Designing a nanobody against a glutaredoxin domain-containing protein

The target was a glutaredoxin domain-containing protein from unclassified Gammaproteobacteria.

Target sequence: MSLKRKLKRVKKVTKKQNSSLIYTVYSKKNCSFCDRAITLLEDLNHQVIVKKIDEDIAHFTEMREKAPAMRTMPVIFENNDLIGGYSDLINSLEHE

Starting nanobody, numbered sequentially along the chain and not by an antibody scheme: EVQLVESGGGLVQPGGSLRLSCAASGSIVRISTKAWYRQAPGKGRELVAGIDFFGDITYADSVKGRFTISRDNAKNTLYLQMNSLRPEDTAVYYCAFDIFGGRFSDEADYWGQGTLVTVSS

This is the structural model for those sequences.
Amino acid sequence: MSLKRKLKRVKKVTKKQNSSLIYTVYSKKNCSFCDRAITLLEDLNHQVIVKKIDEDIAHFTEMREKAPAMRTMPVIFENNDLIGGYSDLINSLEHE
Amino acid sequence: EVQLVESGGGLVQPGGSLRLSCAASGSIVRISTKAWYRQAPGKGRELVAGIDFFGDITYADSVKGRFTISRDNAKNTLYLQMNSLRPEDTAVYYCAFDIFGGRFSDEADYWGQGTLVTVSS
């Protein structure tokens, strides 16, 4: 990782820590990537709201309305903006 | 509660046909990816056929053209029509449901008890 990429990543992380970011993770049982996403965001001290679609069908309906193009779990939002799945979260955190 | 009950297994000669059924209960089944898996003696469990939440169908290469998966959403029932059966199709067949976003993985959320299919002369 070049110095320029490290500086960009540090600035991205600092910018997010200076705002009131809320992540929403739509999750379900038997979903290791859901668990990894939640753990990562919590380890970074972000505020995380978990909505389990297997526990409440209203969470499923909400998820489908907000992210109709997503075909896999997890489905992750940063505030009201769709991040995508686990791989998209990793990319977002690395490339602000 | 989700319960899956398979039926329709049995003994059949090579070239014969069987139709497996999987009766499902519970409201969450409507949002599930649905599949048939099989496990032969001494082997791992493998996908046979599946229908995802969006209606897309997948078959294992070994059964394409011989097996047909279908569903009756009104009856919450999944079917597998097995034609031109071969001795290598001998296995315990399981239906499995995975709540939304699941790929056809062997870690599905709900499994039936299995029904034995034996293809032998």

Every structure and binding outcome described here was computed, and none was measured in an experiment.

The first mutant carried I31V in CDR1 and I99V in CDR3. Its predicted binding was impaired, so the starting design remained the baseline. The binder's Ile31 had rested against target Ile57 and Phe60, whereas valine reached only Phe60. At position 99, valine kept target Ile53 and Asp54 but lost Lys28. Valine is one carbon smaller than isoleucine, which suggests that the extra reach was useful at one or both sites.

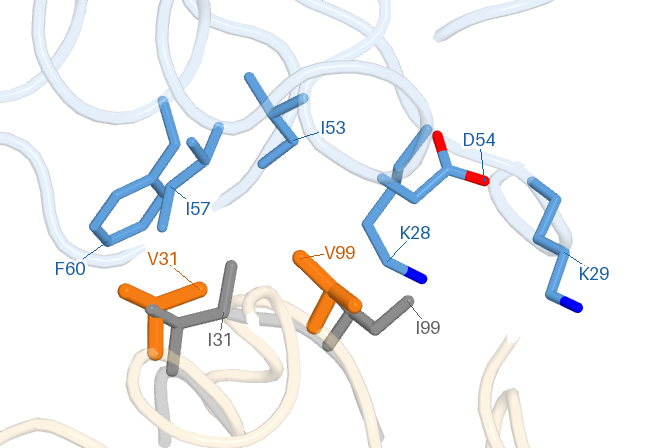
I31V and I99V near target Lys28, Ile53, Asp54, Ile57 and Phe60, with old side chains gray, new ones orange and target residues blue. Here and below, any dashes link polar atoms that lie close in one sampled model; a bond that most other predictions lack is treated as absent in the text.

The next mutant combined R30D and I31A in CDR1 with F54Y in CDR2. In the baseline, these edits seemed highly unfavorable to predicted binding. The binder's Arg30 had made no consistent contact, but Ile31 had covered a hydrophobic patch and Phe54 had lain against target Arg64 and Arg71. Alanine would probably cover less of that patch, although the mutant could not be placed reliably enough to read its contacts.

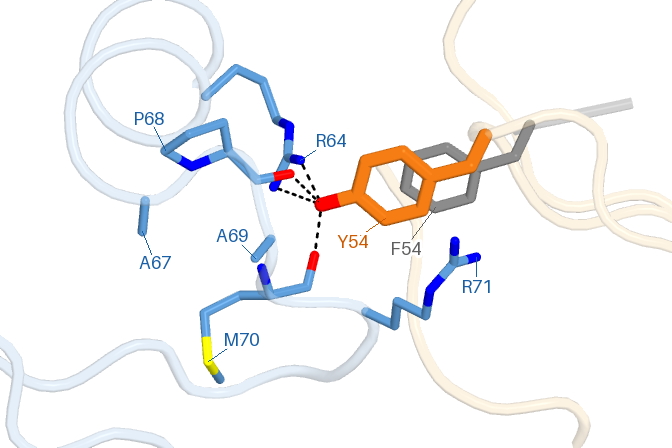
F54Y beside target Arg64, Ala67, Pro68, Ala69, Met70 and Arg71.

F54Y was then paired with I31L. One would expect this mutant to bind far more weakly than the baseline. Its position on the target was again uncertain. Both edits were chemically modest, since leucine moves a branch of isoleucine and tyrosine adds a hydroxyl to phenylalanine. At least one of the two sites may therefore have needed a close match in shape or polarity.

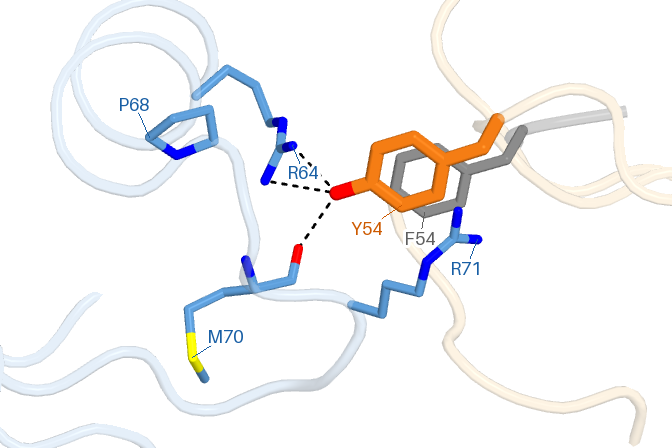
F54Y with target Arg64, Pro68, Met70 and Arg71.

Another mutant joined I28L in CDR1 to E107N in CDR3. Predicted binding improved, and both edits entered the baseline. The binder's Ile28 had only grazed target Ile53, Asp54 and Ile57, while leucine settled against Asp54. The binder's Glu107 had brushed target Asn30, and asparagine made no lasting contact. A better fit at position 28 may have helped, but so may the removal of a negative charge at 107.

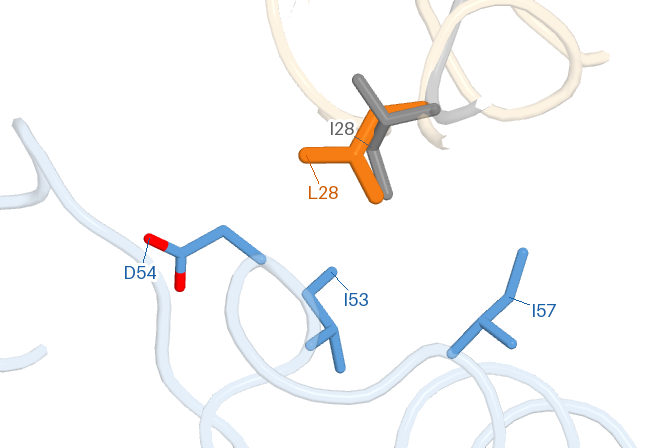
I28L near target Ile53, Asp54 and Ile57.

D56Y in CDR2 came with G101T and N107Q in CDR3. The combination appeared strongly unfavorable to computed binding. The binder's Asp56 had formed a salt bridge with target Arg71, which the uncharged tyrosine merely skimmed, and the bridge from binder Asp52 to that arginine also disappeared. Threonine at 101 lost glycine's faint contact with Arg71, while glutamine at 107 just reached target Asn30. Leaving Arg71 without either acidic partner was a plausible cause.

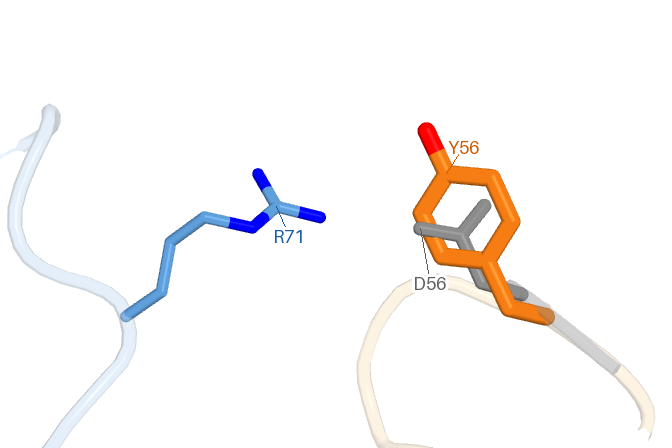
D56Y next to target Arg71.

The following mutant carried F54D and D109W. It would be expected to bind much more weakly than the baseline, and no dependable arrangement of the complex emerged. Asp109 in CDR3 had formed a salt bridge with target Lys28, leaned on Lys29 and hydrogen-bonded to Asn30. Tryptophan could not supply that charge. Aspartate at 54 might look suited to the target's nearby arginines, but it lacked the broad ring that had rested against them.

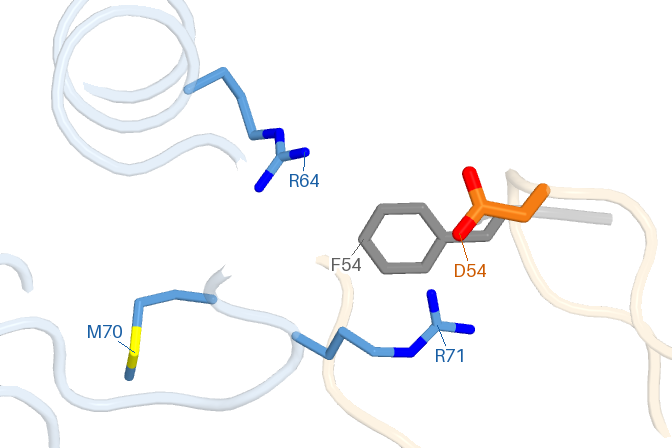
F54D laid onto the earlier design's pose, with target Arg64, Met70 and Arg71.

R30Y, I99P and F100D were tried together. Modelled binding was severely impaired, and the nanobody shifted on the target. Phe100 in CDR3 had nestled among target Phe60, Met63, Arg64, Arg71, Thr72 and Met73. Aspartate instead lay against target Asn30, hydrogen-bonding to it and making a backbone hydrogen bond with Lys28. Proline at 99 gave up isoleucine's contacts, and tyrosine at 30 only brushed target Ile53, Asp54 and Glu55. Binder Phe54 gained target Thr72, but binder Asp52 lost its salt bridge and Asp109 lost target Lys29 and Asn30. The new contacts apparently could not replace the hydrophobic packing of CDR3.

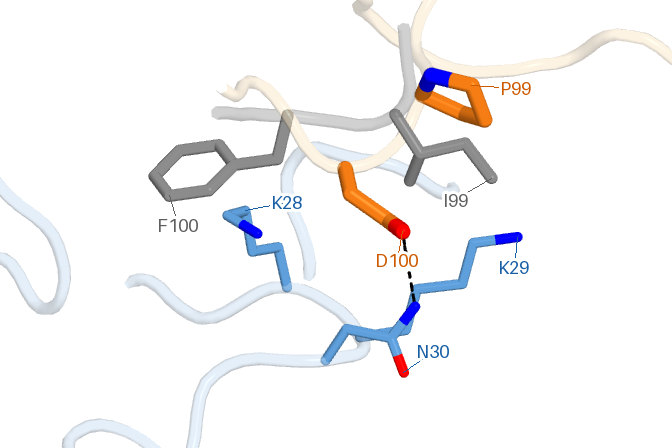
F100D and I99P near target Lys28, Lys29 and Asn30, with the old binder laid onto the new pose.

Next came F53Y in CDR2 with I99R. Placed in the baseline, the pair seemed very unfavorable to predicted binding and left the docking unresolved. The binder's Phe53 had contacted target Phe60, and its Ile99 had sat against target Lys28, Lys29, Ile53 and Asp54. Arginine would bring a long, positive side chain close to those lysines, a likely difficulty even with Asp54 nearby.

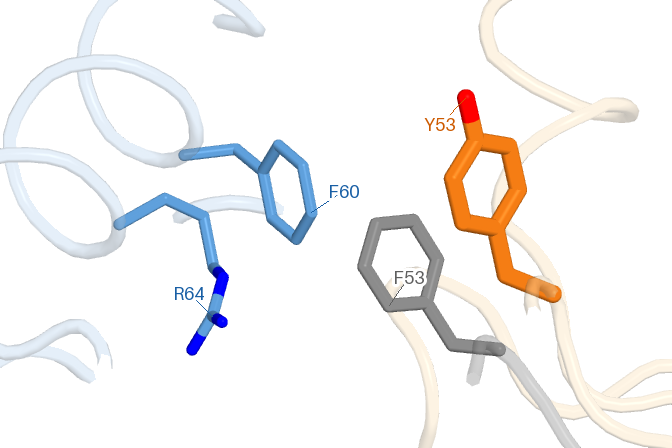
F53Y laid onto the earlier design's pose, beside target Phe60 and Arg64.

A further mutant combined L28F, I31V and D52A. One would expect far weaker binding from it than from the baseline. The edits enlarged the side chain facing target Asp54, shortened the one on Ile57 and Phe60, and removed an acidic partner of Arg71. I31V had already appeared in a poorer mutant, but without a trustworthy model of the complex the three effects could not be separated.

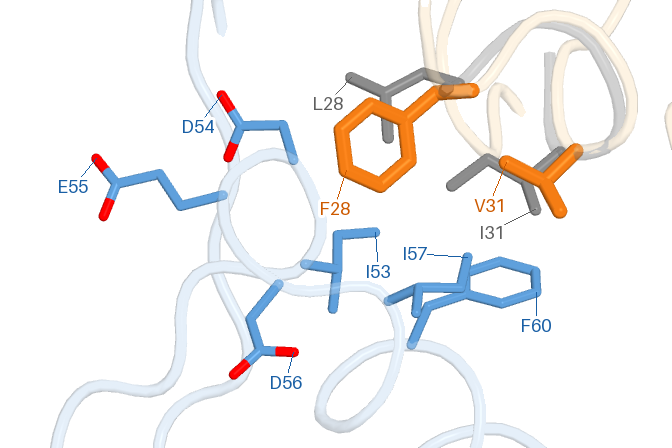
L28F and I31V near target Ile53, Asp54, Ile57 and Phe60.

The reversion L28I was paired with I99H. Predicted binding was greatly impaired, and the nanobody found no clear placement. Isoleucine at 28 had been compatible with a defined interface in the starting design, so suspicion fell mainly on histidine. Its polar, flat ring may have fitted poorly where an aliphatic chain had lain between the target's lysines and Ile53.

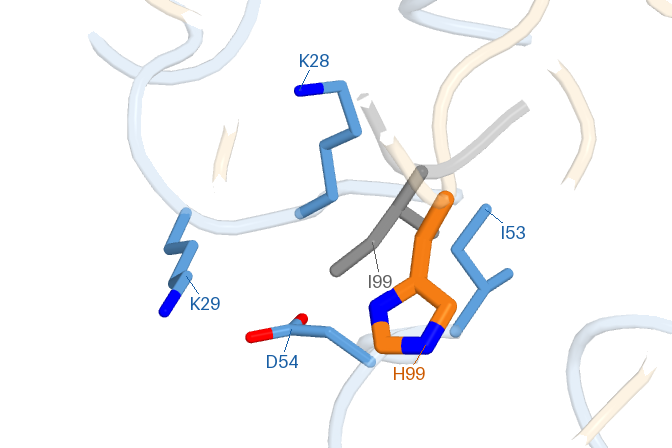
I99H laid onto the earlier design's pose, with target Lys28, Lys29, Ile53 and Asp54.

Two CDR1 edits, S27G and I31L, followed. They appeared highly unfavorable to computed binding, and the new contacts could not be established. The binder's Ser27 had only grazed target Ile57, though glycine could have loosened the loop. Since I31L had now fared badly with two different partners, the target's Ile57 and Phe60 may have preferred isoleucine's branching.

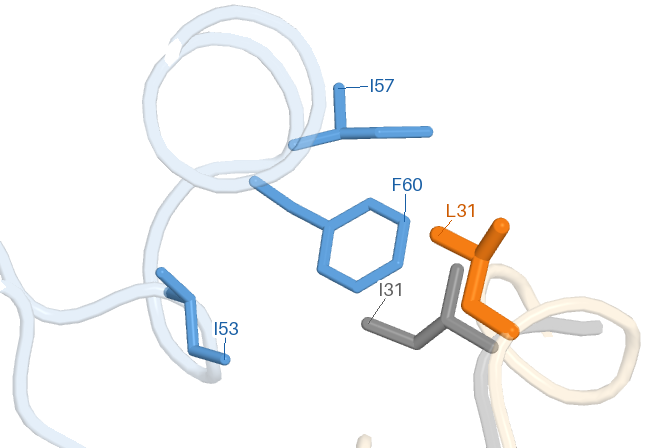
I31L beside target Ile53, Ile57 and Phe60.

The next mutant held L28Y and F100L. It was expected to bind much less tightly than the baseline, and its orientation was uncertain. Tyrosine added bulk where the binder's Leu28 had met target Asp54. Leucine at 100 remained hydrophobic, but may have been too small to span the site bounded by target Phe60, Met63 and Met73.

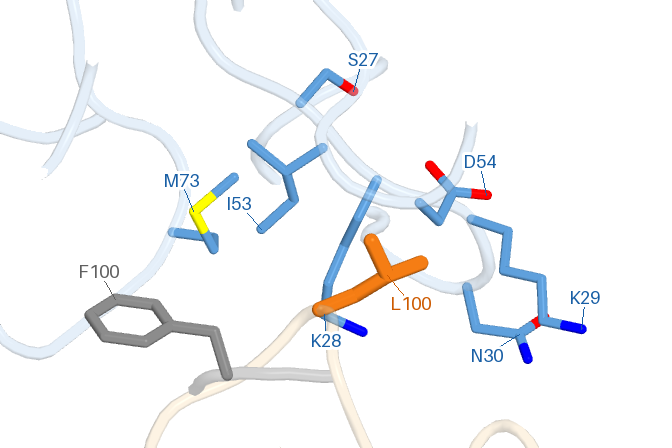
F100L laid onto the earlier design's pose, with target Lys28, Lys29, Asn30, Ile53, Asp54 and Met73.

I31W was then combined with I99K. In terms of predicted binding, this mutant was badly impaired, with no convincing fit to the target. Both isoleucines had made close contacts. Tryptophan could have crowded target Ile57 and Phe60, while lysine, like arginine before it, would put positive charge near target Lys28 and Lys29.

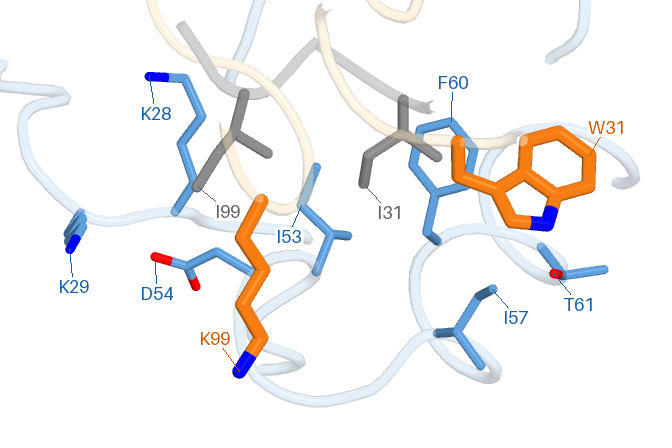
I31W and I99K among target Lys28, Lys29, Ile53, Asp54, Ile57 and Phe60.

F54L came next, together with Y110F in CDR3. These edits seemed strongly unfavorable to modelled binding, and no reliable complex resulted. The binder's Tyr110 had both rested on target Lys29 and hydrogen-bonded to it. Phenylalanine kept the ring but lacked the hydroxyl, while leucine at 54 removed the aromatic face beside target Arg64 and Arg71. Either loss could have mattered.

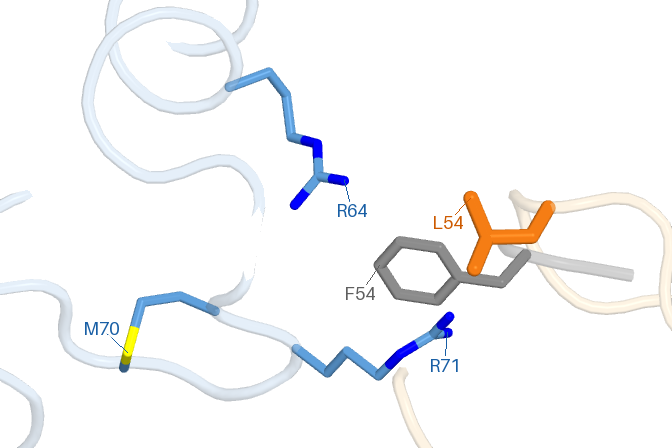
F54L near target Arg64, Met70 and Arg71.

Another mutant brought together D52T, F53Y and G102A. One would expect it to bind more tightly than the baseline, and all three edits were carried forward. Threonine at 52 gave up the salt bridge to target Arg71 and made no regular contact, while tyrosine at 53 stayed against target Phe60. In CDR3, Gly102 had only skimmed target Arg71, whereas alanine pressed against Thr72, a possible source of the gain. The Asp52 bridge was dispensable here, perhaps because binder Asp56 remained. The result also pointed to I99R as the likelier problem in the earlier F53Y mutant.

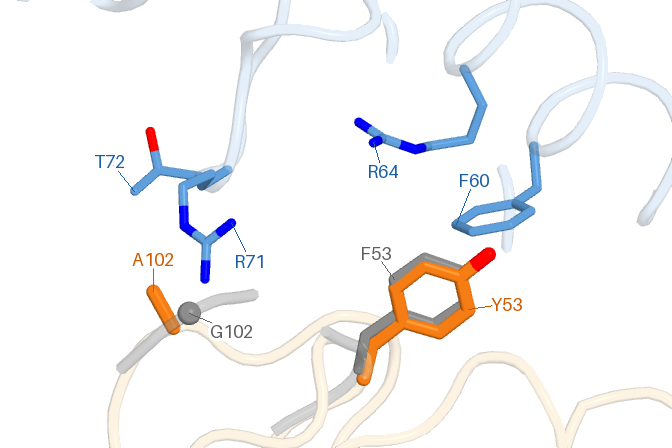
F53Y and G102A with target Phe60, Arg64, Arg71 and Thr72.

F54H and D109S were made on this new baseline. Predicted binding was sharply impaired, and the binding geometry became uncertain. Serine could not preserve the salt bridge from binder Asp109 to target Lys28, and histidine offered the target's arginines a smaller, more polar ring. These two positions had been changed together before, so their separate importance stayed unresolved.

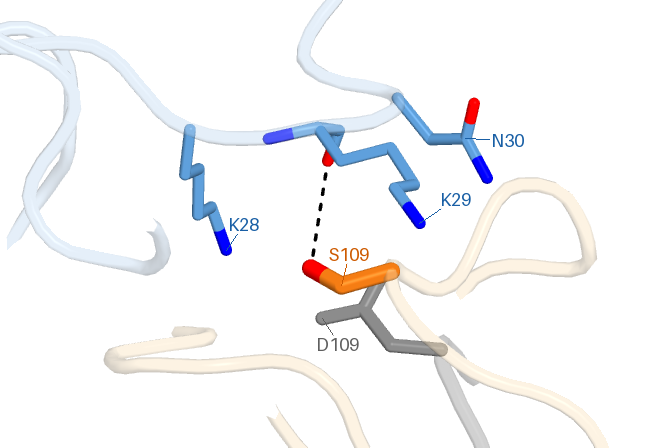
D109S beside target Lys28, Lys29 and Asn30.

T33S in CDR1 was paired with R103D in CDR3. The pair appeared favorable to predicted binding and joined the baseline. Neither position held a consistent contact with the target before or after. Elsewhere, binder Ile99 regained target Lys29 and binder Phe100 regained target Thr72, contacts seen in an earlier baseline. The edits may have adjusted the loops or suited the charge of this basic surface, but no direct contact explained the result.

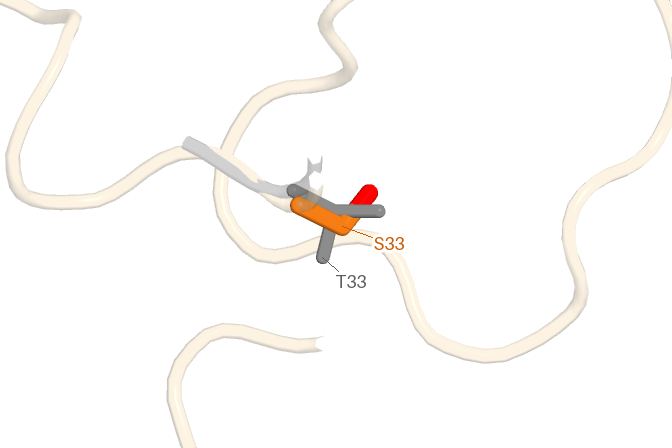
T33S, with no target residue close enough to be drawn.

The reversions A102G and N107E were tried together. This mutant would be expected to bind more weakly than the baseline. By now the binder's Ala102 touched target Arg71 and Thr72 only lightly, and glycine kept just the touch on Arg71. Glutamate at 107 again brushed target Asn30, and binder Ile99 lost target Lys29. Such small direct changes suggested that Ala102, Asn107 or both helped to hold CDR3 in shape.

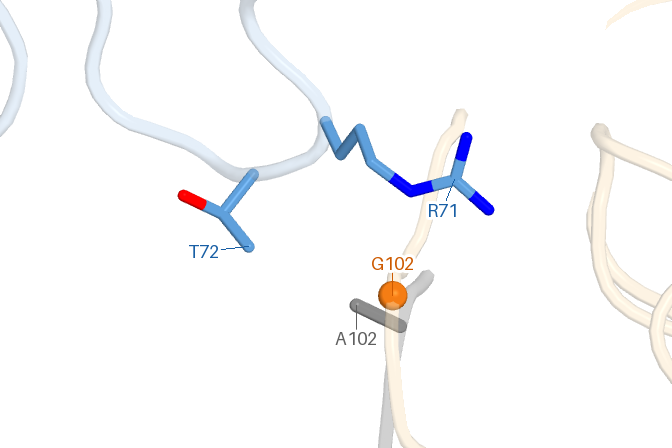
A102G near target Arg71 and Thr72.

D98G, F100L and Y110L were combined in CDR3. Computed binding was heavily impaired, and the nanobody could not be positioned with any certainty. The edits removed the acid through which binder Asp98 had paired with target Lys28, the ring that had filled the site around target Phe60, and the tyrosine that had held target Lys29. Any of these could have contributed.

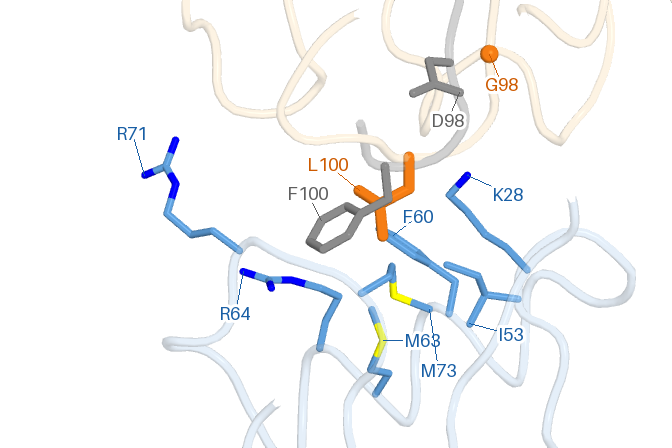
F100L and D98G with target Lys28, Ile53, Phe60, Met63, Arg64, Arg71 and Met73.

The best design overall carried I28L, T33S, D52T, F53Y, G102A, R103D and E107N. It was predicted to bind far better than the starting nanobody, and its interface was modelled with confidence.

Final sequence: EVQLVESGGGLVQPGGSLRLSCAASGSLVRISSKAWYRQAPGKGRELVAGITYFGDITYADSVKGRFTISRDNAKNTLYLQMNSLRPEDTAVYYCAFDIFGADFSDNADYWGQGTLVTVSS

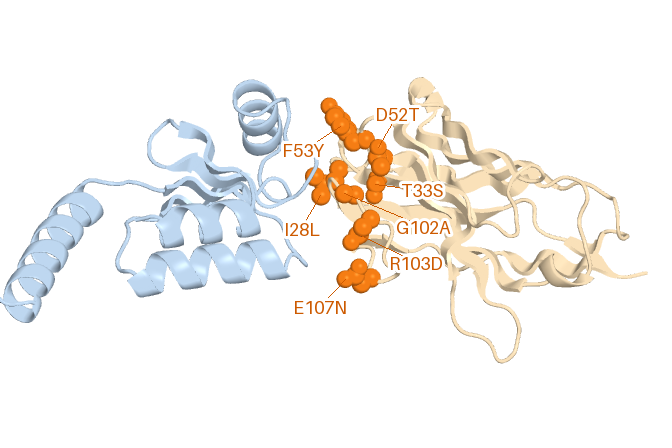
The whole final complex, with the target pale blue, the binder pale orange and the side chains that differ from the start as orange spheres.

The predictions favored a binder that kept its hydrophobic center intact. That meant Phe100 in the site around target Phe60, Met63 and Met73, Ile99 against target Lys28, Lys29 and Ile53, Ile31 on target Ile57 and Phe60, and Phe54 against target Arg64 and Arg71. Around this center they favored acidic and hydrogen-bonding partners for the target's basic residues: binder Asp56 for Arg71, binder Asp98 and Asp109 for Lys28, and binder Tyr110 for Lys29.

Predicted gains came from edits around those positions. Leucine at 28 met target Asp54, position 53 accepted either phenylalanine or tyrosine against target Phe60, and the binder's Ser33, Thr52, Ala102, Asp103 and Asn107 accompanied improvements with little or no direct contact in the final complex.

The predictions argued against resizing or rebranching the binder's Ile31, putting valine, proline, histidine or a positive charge at 99, replacing Phe54, Phe100 or Tyr110 even conservatively, and removing the acids at 56, 98 or 109. Because every mutant carried several edits, these preferences were inferred from combinations, and they were best supported at positions 31, 54 and 99, where varied replacements repeatedly accompanied weaker predicted binding.